The starting design is an 87-residue minibinder of four helices, modelled against a largely helical site on a DUF4142 domain-containing protein from a Chitinophagaceae bacterium.

Target sequence: MKKIVLICTLAILSLNSFSQTCEEREEKLLATIGGVSGTMLYNTYVLIDVAKDAFVKKIYETEKVTQLMNSQKGMFDFLIKSFEDNLKEKVFSKENDKNFIESIAESIKGLKNQAVLLLKITEDNSASNTEAYTKQKEKNWTAISTLLGIAEE

Starting binder: SVEEFRNALEDFLQDNIEKIKDYLGLNINPSDSFDSLDKDDIEELLEFYKDEIADIIDFFEEHPDELGPGGSFFLSFFSSTYFFLSS

Structure prediction before any mutation:
């Protein structure tokens, strides 16, 4: 596990500007969190599913998928805890902003579970494990595409 | 300014989504296209996606003041991804 995770925790807490009102700081922080989280969510969703197909097509072996998924899971655990701690400790002044942060945290949990289910496929490439993975993937796409405003139909 | 960065980030994310969608033949859910790809096509997709991750890394490196130390976390995240895709 990379040790940069410790530095990033402190960095998220220090994105404010001391020359601005609390409402202005909160709005700017949420805009940055939204854009960065959106980039991460979309590209991680693509990565996990491309890695699944690379495994099934025998481009990747179990060891490579395991290293990649464990790296993702470790960073997801850090982000989930960070967002949940902020929700418990901080009063977001607007209910929609609270719901937005909660939706991001839930999407990260869904991607973590998708990665776990991919690892199960690498241990046993059964129809049952493939079905569980696909169900989680479809749920994740619904959540992420809604957050990004690109959902159709 | 934070507004300028936010707009640049939104434009970048939209371009990132469009490039992946266009590469995969216009499916709004990019993973819907993966099932039809053979092994050689998946290898090409992995190289294409590695290049997209590099573009994300470059974007975050160009905006260090706007991202602050939080940007270092996401740079590490995408750099780790790039490393695993390159090995």
């Amino acid at each position: 596990m990379k040790k940069i995770v410790l530095i990033c925790t402190l960095a998220i807490l220090s994105l404010n500007s001391f020359s601005q009102t609390c409402e202005e700081r909160e709005e700017k922080l949420l805009a940055t969190i939204g854009g960065v989280s959106g980039t991460m969510l979309y590209n991680t969703y693509v990565l996990i599913d491309v890695a699944k197909d690379a495994f099934v097509k025998k481009i990747y072996e179990t060891e490579k998928v395991t290293q990649l998924m464990n790296s993702q899971k470790g960073m997801f655990d850090f982000l989930i805890k960070s967002f949940e701690d902020n929700l418990k400790e901080k009063v977001f002044s607007k209910e929609n902003d609270k719901n937005f942060i909660e939706s991001i945290a839930e999407s990260i949990k869904g991607l973590k579970n998708q990665a776990v289910l991919l690892l199960k496929i690498t241990e046993d490439n059964s129809a049952s494990n493939t079905e569980a993975y696909t169900k989680q993937k479809e749920k994740n796409w619904t959540a992420i595409s809604t957050l990004l405003g690109i959902a159709e139909e | 300014s934070v507004e300028e960065f936010r707009n640049a980030l939104e434009d970048f994310l939209q371009d990132n989504i469009e490039k992946i969608k266009d590469y995969l033949g216009l499916n709004i859910n990019p993973s819907d296209s993966f099932d039809s790809l053979d092994k050689d096509d998946i290898e090409e997709l992995l190289e294409f996606y590695k290049d997209e991750i590099a573009d994300i890394i470059d974007f975050f490196e160009e905006h260090p003041d706007e991202l602050g130390p939080g940007g270092s976390f996401f740079l590490s995240f995408f750099s780790s991804t790039y490393f695993f895709l390159s090995s």

Every structure and binding effect described here is computed, and none is measured.

Binder helix 1 runs along the target from K28 to N43. A loop and helix 2 meet target Y45, W141 and their neighbours, while helix 3 covers target V46, L47, V50 and I59. Helix 4 lays a group of phenylalanines on a hydrophobic patch around target M40, M75 and L79. Each mutant changes the binder and is compared with the current lead, the best design so far.

## Mutant 1: I17W/F74M/S87D

Problem: Is complex formation with the target favoured or disfavoured by I17W/F74M/S87D?

Solution: Strongly disfavoured, the prediction says, so the starting design stays. In that design, binder I17 rests on target Y42 and I150, binder F74 covers target V36, M40 and L79, and binder S87 has a backbone hydrogen bond with target K64. The mutant cannot be placed reliably on the target, and no single change can be blamed.

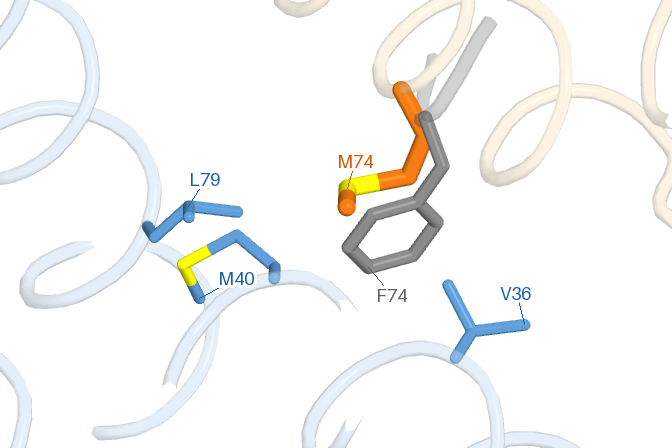
F74M beside target V36, M40 and L79, with the old side chain in gray, the new one in orange and target residues in blue. Only one of the repeated predictions is pictured each time, with dashes for its possible hydrogen bonds; the text follows the consensus of the predictions, so the two can differ.

## Mutant 2: L37K

Problem: If you tried L37K, what outcome for binding would you anticipate?

Solution: A predicted decline, and the change is dropped. Leucine and lysine both make a backbone hydrogen bond with target K57 from this loop position, so the contacts do not explain the result. Bringing a positive charge near that lysine may be unfavourable.

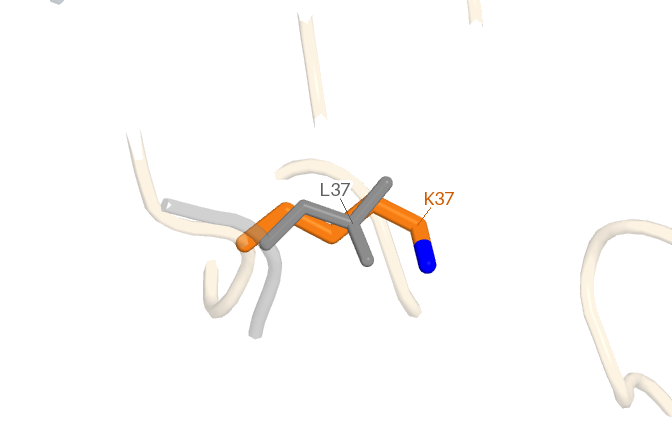
L37K, with no target residue near enough to be drawn.

## Mutant 3: N29L

Problem: Should the N29L mutant bind the target worse than the current lead?

Solution: Yes, it is expected to bind worse, so N29 stays. This loop asparagine hydrogen-bonds to target Y45 and leans on target W141. Leucine is similar in size but has no polar group, and it finds no lasting contact. The amide probably helps to fasten the loop.

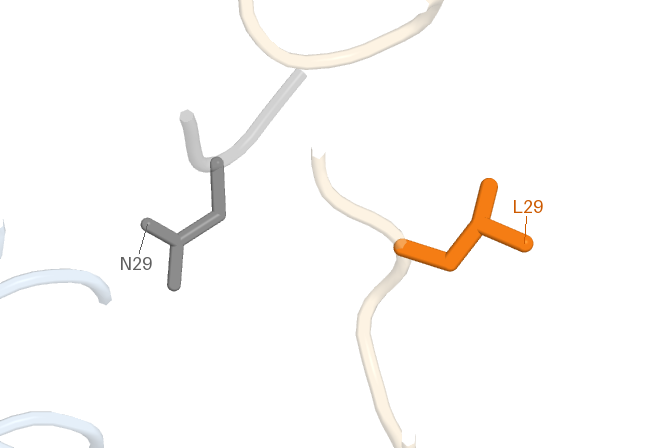
N29L, with the old binder laid onto the new pose and no target residue close enough to draw.

## Mutant 4: S76Y

Problem: If S76Y were made, would binding suffer?

Solution: No, predicted binding holds steady, and the current lead is unchanged. Binder S76 in helix 4 only grazes target M75, whereas tyrosine settles against it. The extra contact seems to add little, perhaps because binder F73 and F77 already cover that methionine.

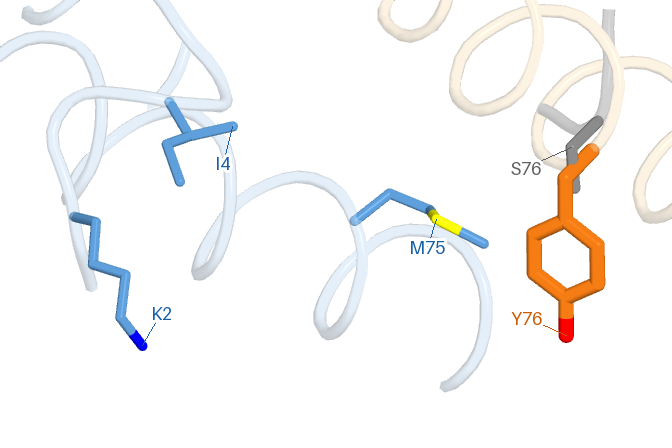
S76Y with target K2, I4 and M75.

## Mutant 5: N29K

Problem: Does N29K do anything to binding at all?

Solution: Yes, it weakens computed binding and is set aside. Lysine gives up the hydrogen bond to target Y45 and the contact with target W141, lying against target E152 instead. Binder S31 gains a backbone hydrogen bond with target K137, but the new contacts apparently cannot replace those of the asparagine.

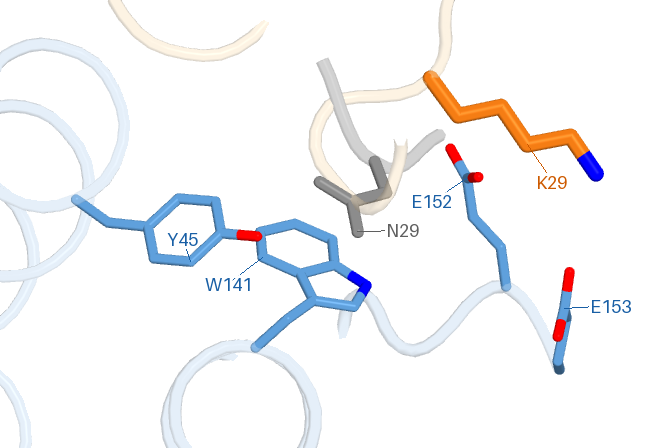
N29K with target Y45, W141, E152 and E153.

## Mutant 6: F34I

Problem: Does F34I favour or disfavour formation of the complex?

Solution: It is predicted to favour it, and this mutant becomes the current lead. Isoleucine in helix 2 keeps the phenylalanine's contacts with target D49 and V50 and adds target D53. Nearby, binder S31 gains a hydrogen bond to target K137. A compact side chain that branches close to the backbone may fit this stretch of target helix better than a flat ring.

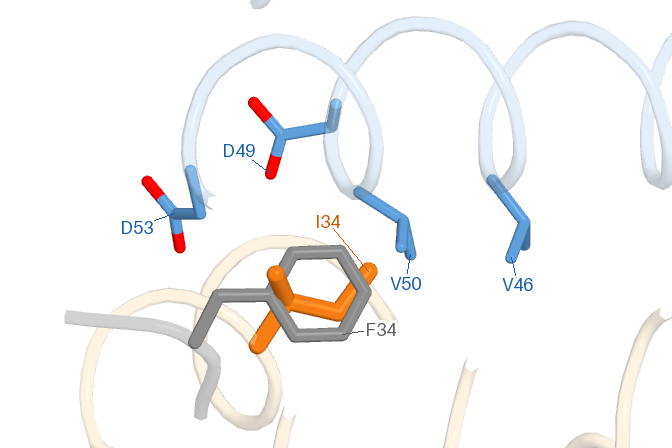
F34I against target V46, D49, V50 and D53.

## Mutant 7: E3K/K21F/D35E

Problem: What would you anticipate for binding from E3K/K21F/D35E?

Solution: A decline in modelled binding, so none is kept. E3K removes a salt bridge with target K28. K21F turns a glancing contact into packing on target Y42 and I150. D35E escapes the like charges of target D49 and D53 and keeps a salt bridge with target K137, but loses the one with target K52. Binder I28 and K39 also let go of target E152 and K57, respectively. The lost charge pairs may outweigh the new packing, though the changes are not tested separately.

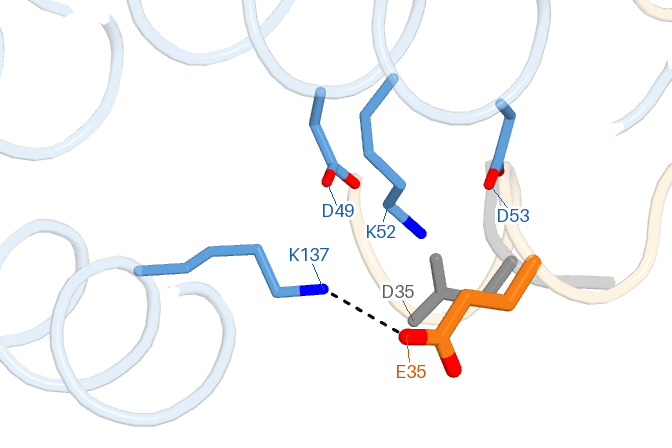
D35E among target D49, K52, D53 and K137.

## Mutant 8: I34V/E43Q/L85E

Problem: Should I34V/E43Q/L85E bind worse than the current lead?

Solution: Yes, far worse by prediction, and it is discarded. In the current lead, binder I34 meets target D49, V50 and D53, binder E43 meets target I59, and binder L85 meets target L47. The mutant has no dependable pose. Shortening residue 34 or placing a charge beside target L47 could each be costly, but neither is isolated.

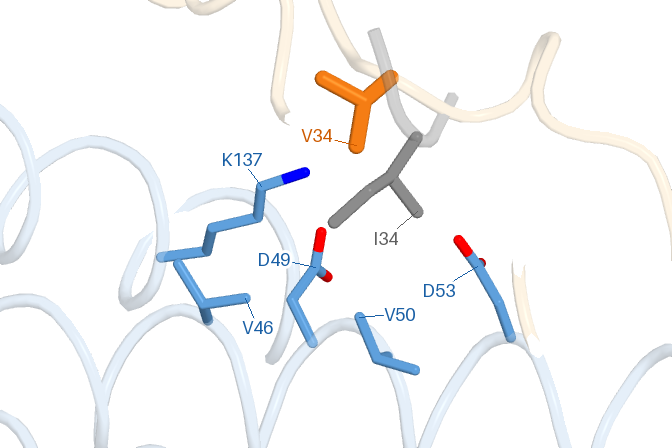
I34V with target V46, D49, V50, D53 and K137.

## Mutant 9: K39V

Problem: Would binding suffer if K39V were made?

Solution: Yes, it is predicted to suffer, so K39 remains. Both side chains lie against target K57 and I59 from the start of helix 3, leaving the result unexplained by contacts. Valine's lower preference for helices is one possible cause.

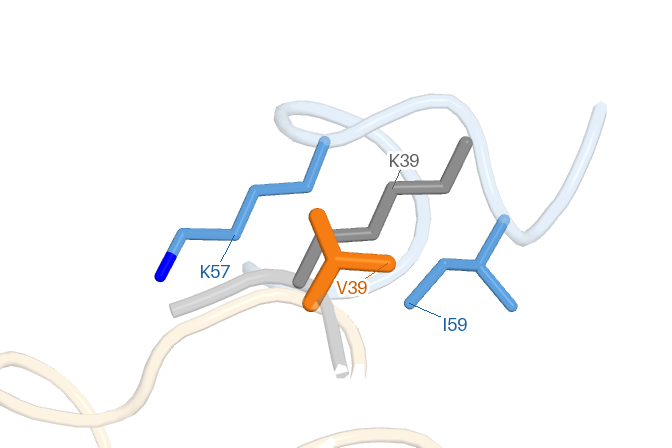
K39V beside target K57 and I59.

## Mutant 10: N29Q/L46K/F84I

Problem: Does N29Q/L46K/F84I have any effect on binding?

Solution: Yes, it greatly weakens predicted binding and is not carried forward. Beforehand, binder N29 bonds to target Y45, and binder L46 sits on target V50 and Y60. Binder F84 touches target Q67, L68 and S71, with a backbone hydrogen bond to target K64. No trustworthy arrangement emerges for the mutant. Burying a lysine at position 46 is a plausible penalty, but any of the changes could contribute.

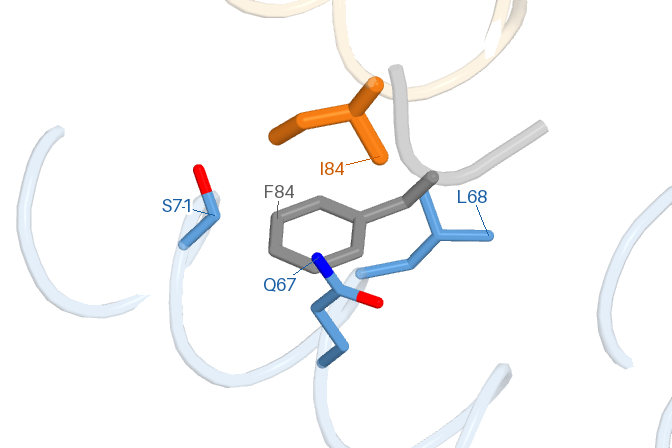
F84I with target Q67, L68 and S71.

## Mutant 11: N16S/I28Y/N29E

Problem: Is complex formation favoured or disfavoured by N16S/I28Y/N29E?

Solution: Heavily disfavoured in the computation, so the current lead stands. N16S loses a hydrogen bond to target N43 and only brushes target Y42. I28Y leaves target E152 and scarcely reaches target D49, while N29E loses target Y45 and W141. Binder P30 also parts from target V46, and binder S31 from target Y45 and D49, suggesting that the loop and the start of helix 2 loosen together.

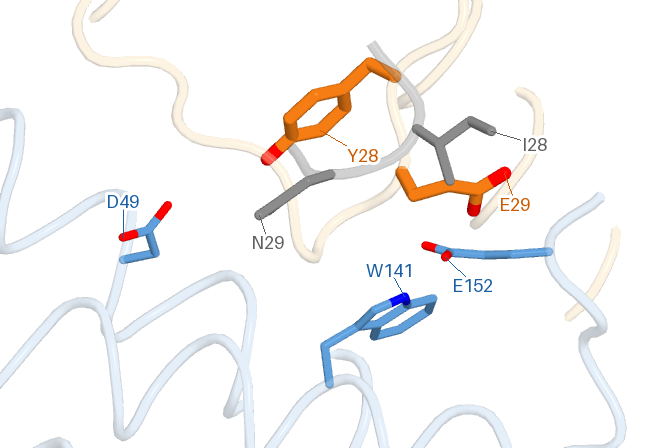
I28Y/N29E with target D49, W141 and E152, the old binder laid onto the new pose.

## Mutant 12: T81I

Problem: If you tried T81I, what would you expect of binding?

Solution: A predicted improvement, making this the current lead. Threonine in helix 4 hydrogen-bonds to target Q72, whereas isoleucine packs against both Q72 and target L47. Hydrophobic contact seems to be worth more here than the polar bond. The gain comes even though binder E3 loses its salt bridge with target K28 and binder F77 loses touch with target Q72.

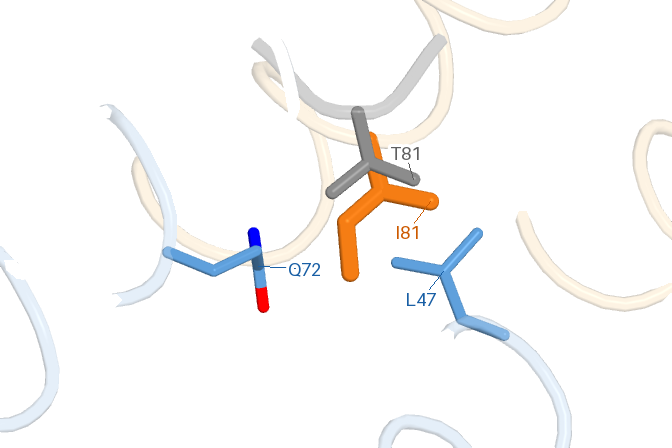
T81I beside target L47 and Q72.

## Mutant 13: Y49W

Problem: Should the Y49W mutant bind worse than the current lead?

Solution: Yes, it is expected to bind far worse, and Y49 is retained. This helix 3 tyrosine hydrogen-bonds to the backbone of target N43 and nestles against target N43, V46 and L47. Tryptophan loses both the bond and the L47 contact, although binder F77 regains target Q72. The site probably suits a single ring tipped with a hydroxyl, which the bulkier indole cannot mimic.

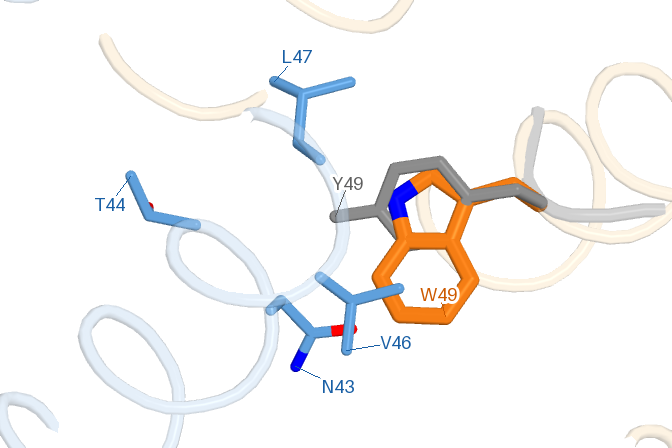
Y49W with target N43, T44, V46 and L47.

## Mutant 14: I34L

Problem: If I34L were made, would binding to the target suffer?

Solution: Yes, modelled binding suffers, so I34 stays. Leucine holds on to target D53 but loses target D49 and V50, and binder D35 loses its salt bridge with target K137. Since leucine and isoleucine are isomers, the position of the branch appears to matter more than hydrophobicity alone.

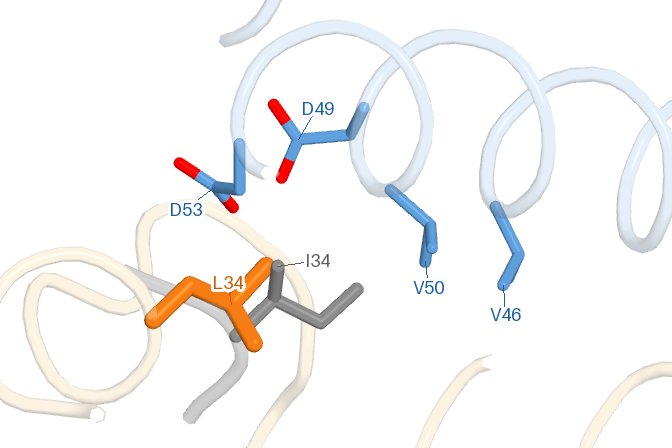
I34L with target V46, D49, V50 and D53.

## Mutant 15: F74A

Problem: Does F74A do anything to binding?

Solution: Not really; it is predicted to be neutral and is not adopted. Binder F74 covers target V36, M40 and L79, while alanine just skims V36. Binder F5 also loses target T32. However, binder F73 picks up target M40 and binder F77 picks up target Q72, so neighbouring rings may make up for the missing one.

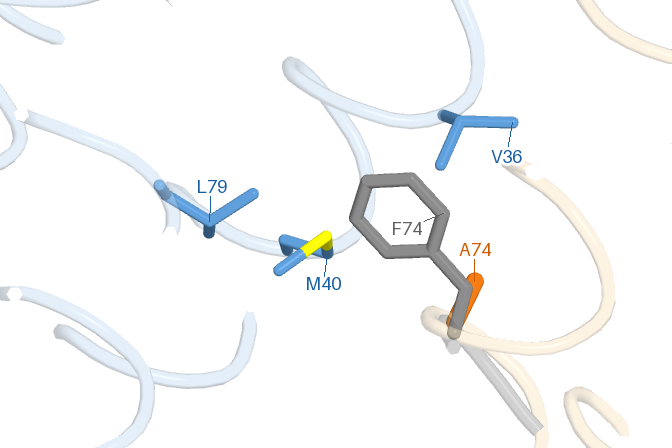
F74A with target V36, M40 and L79.

## Mutant 16: V2L/L9T/E47D

Problem: Is the complex favoured or disfavoured by V2L/L9T/E47D?

Solution: Disfavoured, according to the prediction, and the set is dropped. V2L exchanges faint contact with target K28 and T32 for packing on target A31. L9T keeps target G35 but loses target V36, and binder position 47 has no stable contact either way. Binder F60 gains target T39, while binder I34 loses target D49. These shifts do not single out a cause.

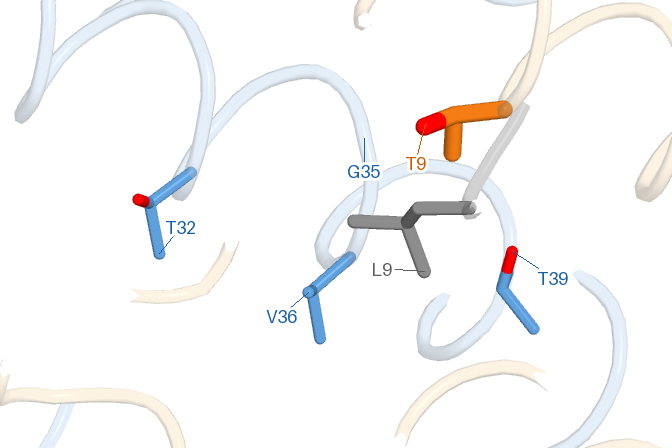
L9T with target T32, G35, V36 and T39.

## Mutant 17: V2L/F5L/L26G

Problem: What outcome for binding would you anticipate from V2L/F5L/L26G?

Solution: A computed improvement, and all three changes enter the current lead. Binder L2 now lies against target K28 and L29, where valine made only light contact with target K28 and T32. Binder L5 keeps the phenylalanine's contact with target T32, and loop position 26 has no persistent target contact before or after. Binder E3 recovers its salt bridge with target K28, while binder I28 loses target E152. The start of helix 1 may be better seated, though the credit belongs to the set.

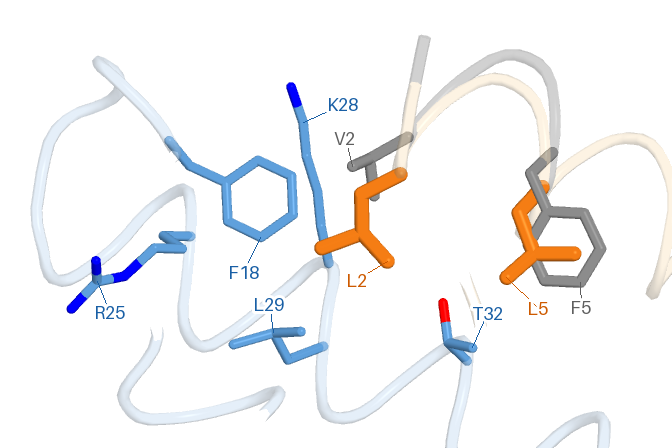
V2L/F5L with target F18, R25, K28, L29 and T32.

## Mutant 18: L9T

Problem: Should L9T on its own bind worse than the current lead?

Solution: No, it is predicted to bind about the same, and L9 stays. Threonine keeps target G35 and V36 but loses target T32. Binder R6, P69 and F77 gain contacts with target K28, L6 and T44, respectively, which may compensate. This hints that L9T alone does not account for mutant 16, although the surrounding binder now differs.

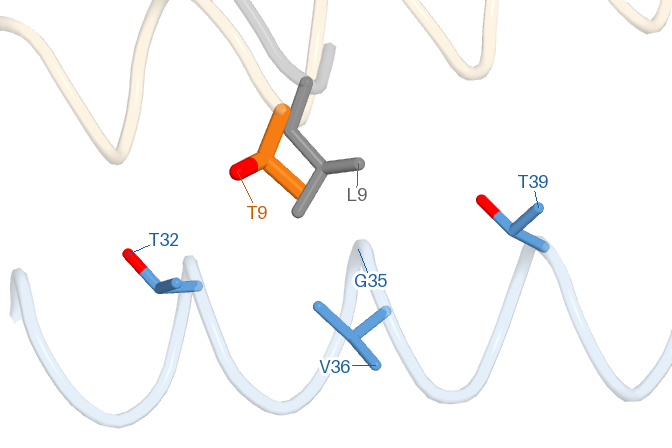
L9T beside target T32, G35, V36 and T39.

## Mutant 19: D35E/D38V/S76N

Problem: Would binding suffer with D35E/D38V/S76N?

Solution: Yes, predicted binding suffers severely, and the current lead is kept. Binder D35 forms salt bridges with target K52 and K137, despite lying near target D49 and D53. Binder D38 and S76 only graze target K57 and M75, respectively. The mutant's placement is too uncertain to read contacts from. D35E appears in a losing combination for the second time, but is never tested alone.

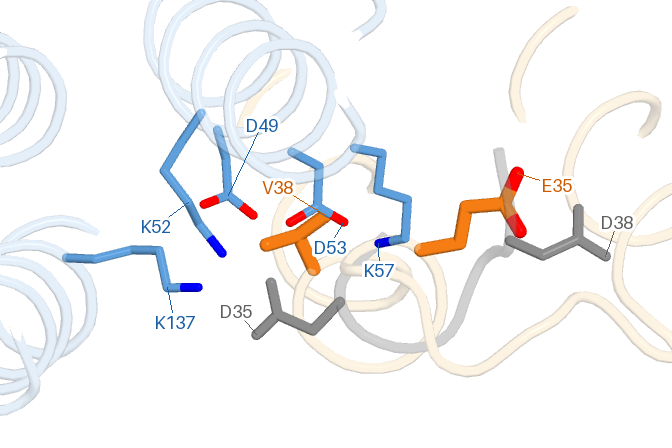
D35E/D38V with target D49, K52, D53, K57 and K137, the mutant laid onto the earlier design's pose.

## The final design

The best design overall is mutant 17, which carries V2L/F5L/L26G/F34I/T81I relative to the start. It is predicted to bind far better than the starting design, and its interface is modelled with confidence.

Final binder: SLEELRNALEDFLQDNIEKIKDYLGGNINPSDSIDSLDKDDIEELLEFYKDEIADIIDFFEEHPDELGPGGSFFLSFFSSIYFFLSS

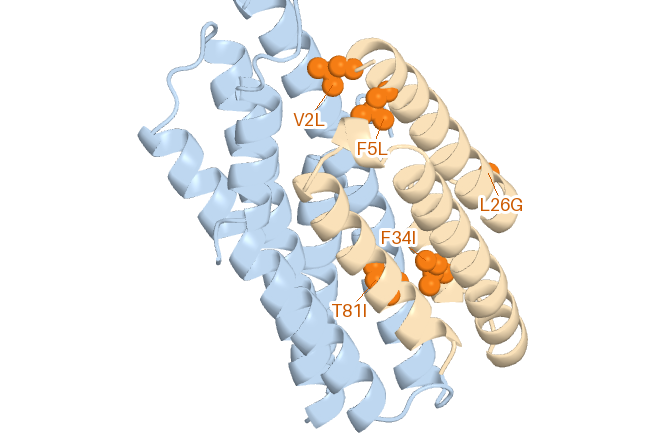
The whole final complex, with the target in pale blue, the binder in pale orange and side chains that differ from the start as orange spheres.

## What this target wants from a binder

The predictions favour closely fitted hydrophobic side chains around a few polar anchors. The clearest gains come from isoleucine at binder position 34, against target D49, V50 and D53, and at position 81, against target L47 and Q72. The best-supported anchors are binder N29, bonded to target Y45, and binder Y49, bonded to the backbone of target N43.

Leucines at binder positions 2 and 5 are favoured as a set with G26, in a pose where binder E3 pairs with target K28. Keeping binder D35 between target K52 and K137, and binder L46 on target V50 and Y60, also looks prudent, though that evidence comes only from combined changes. Binder positions 9, 74 and 76 are more forgiving, accepting threonine, alanine and tyrosine, respectively, when changed one at a time.

The predictions argue against leucine or lysine at binder position 29, leucine or phenylalanine at 34, lysine at 37, valine at 39 and especially tryptophan at 49. At positions 34 and 49, even a close chemical relative weakens predicted binding, so the exact shape and hydrogen bonding of these side chains are worth preserving.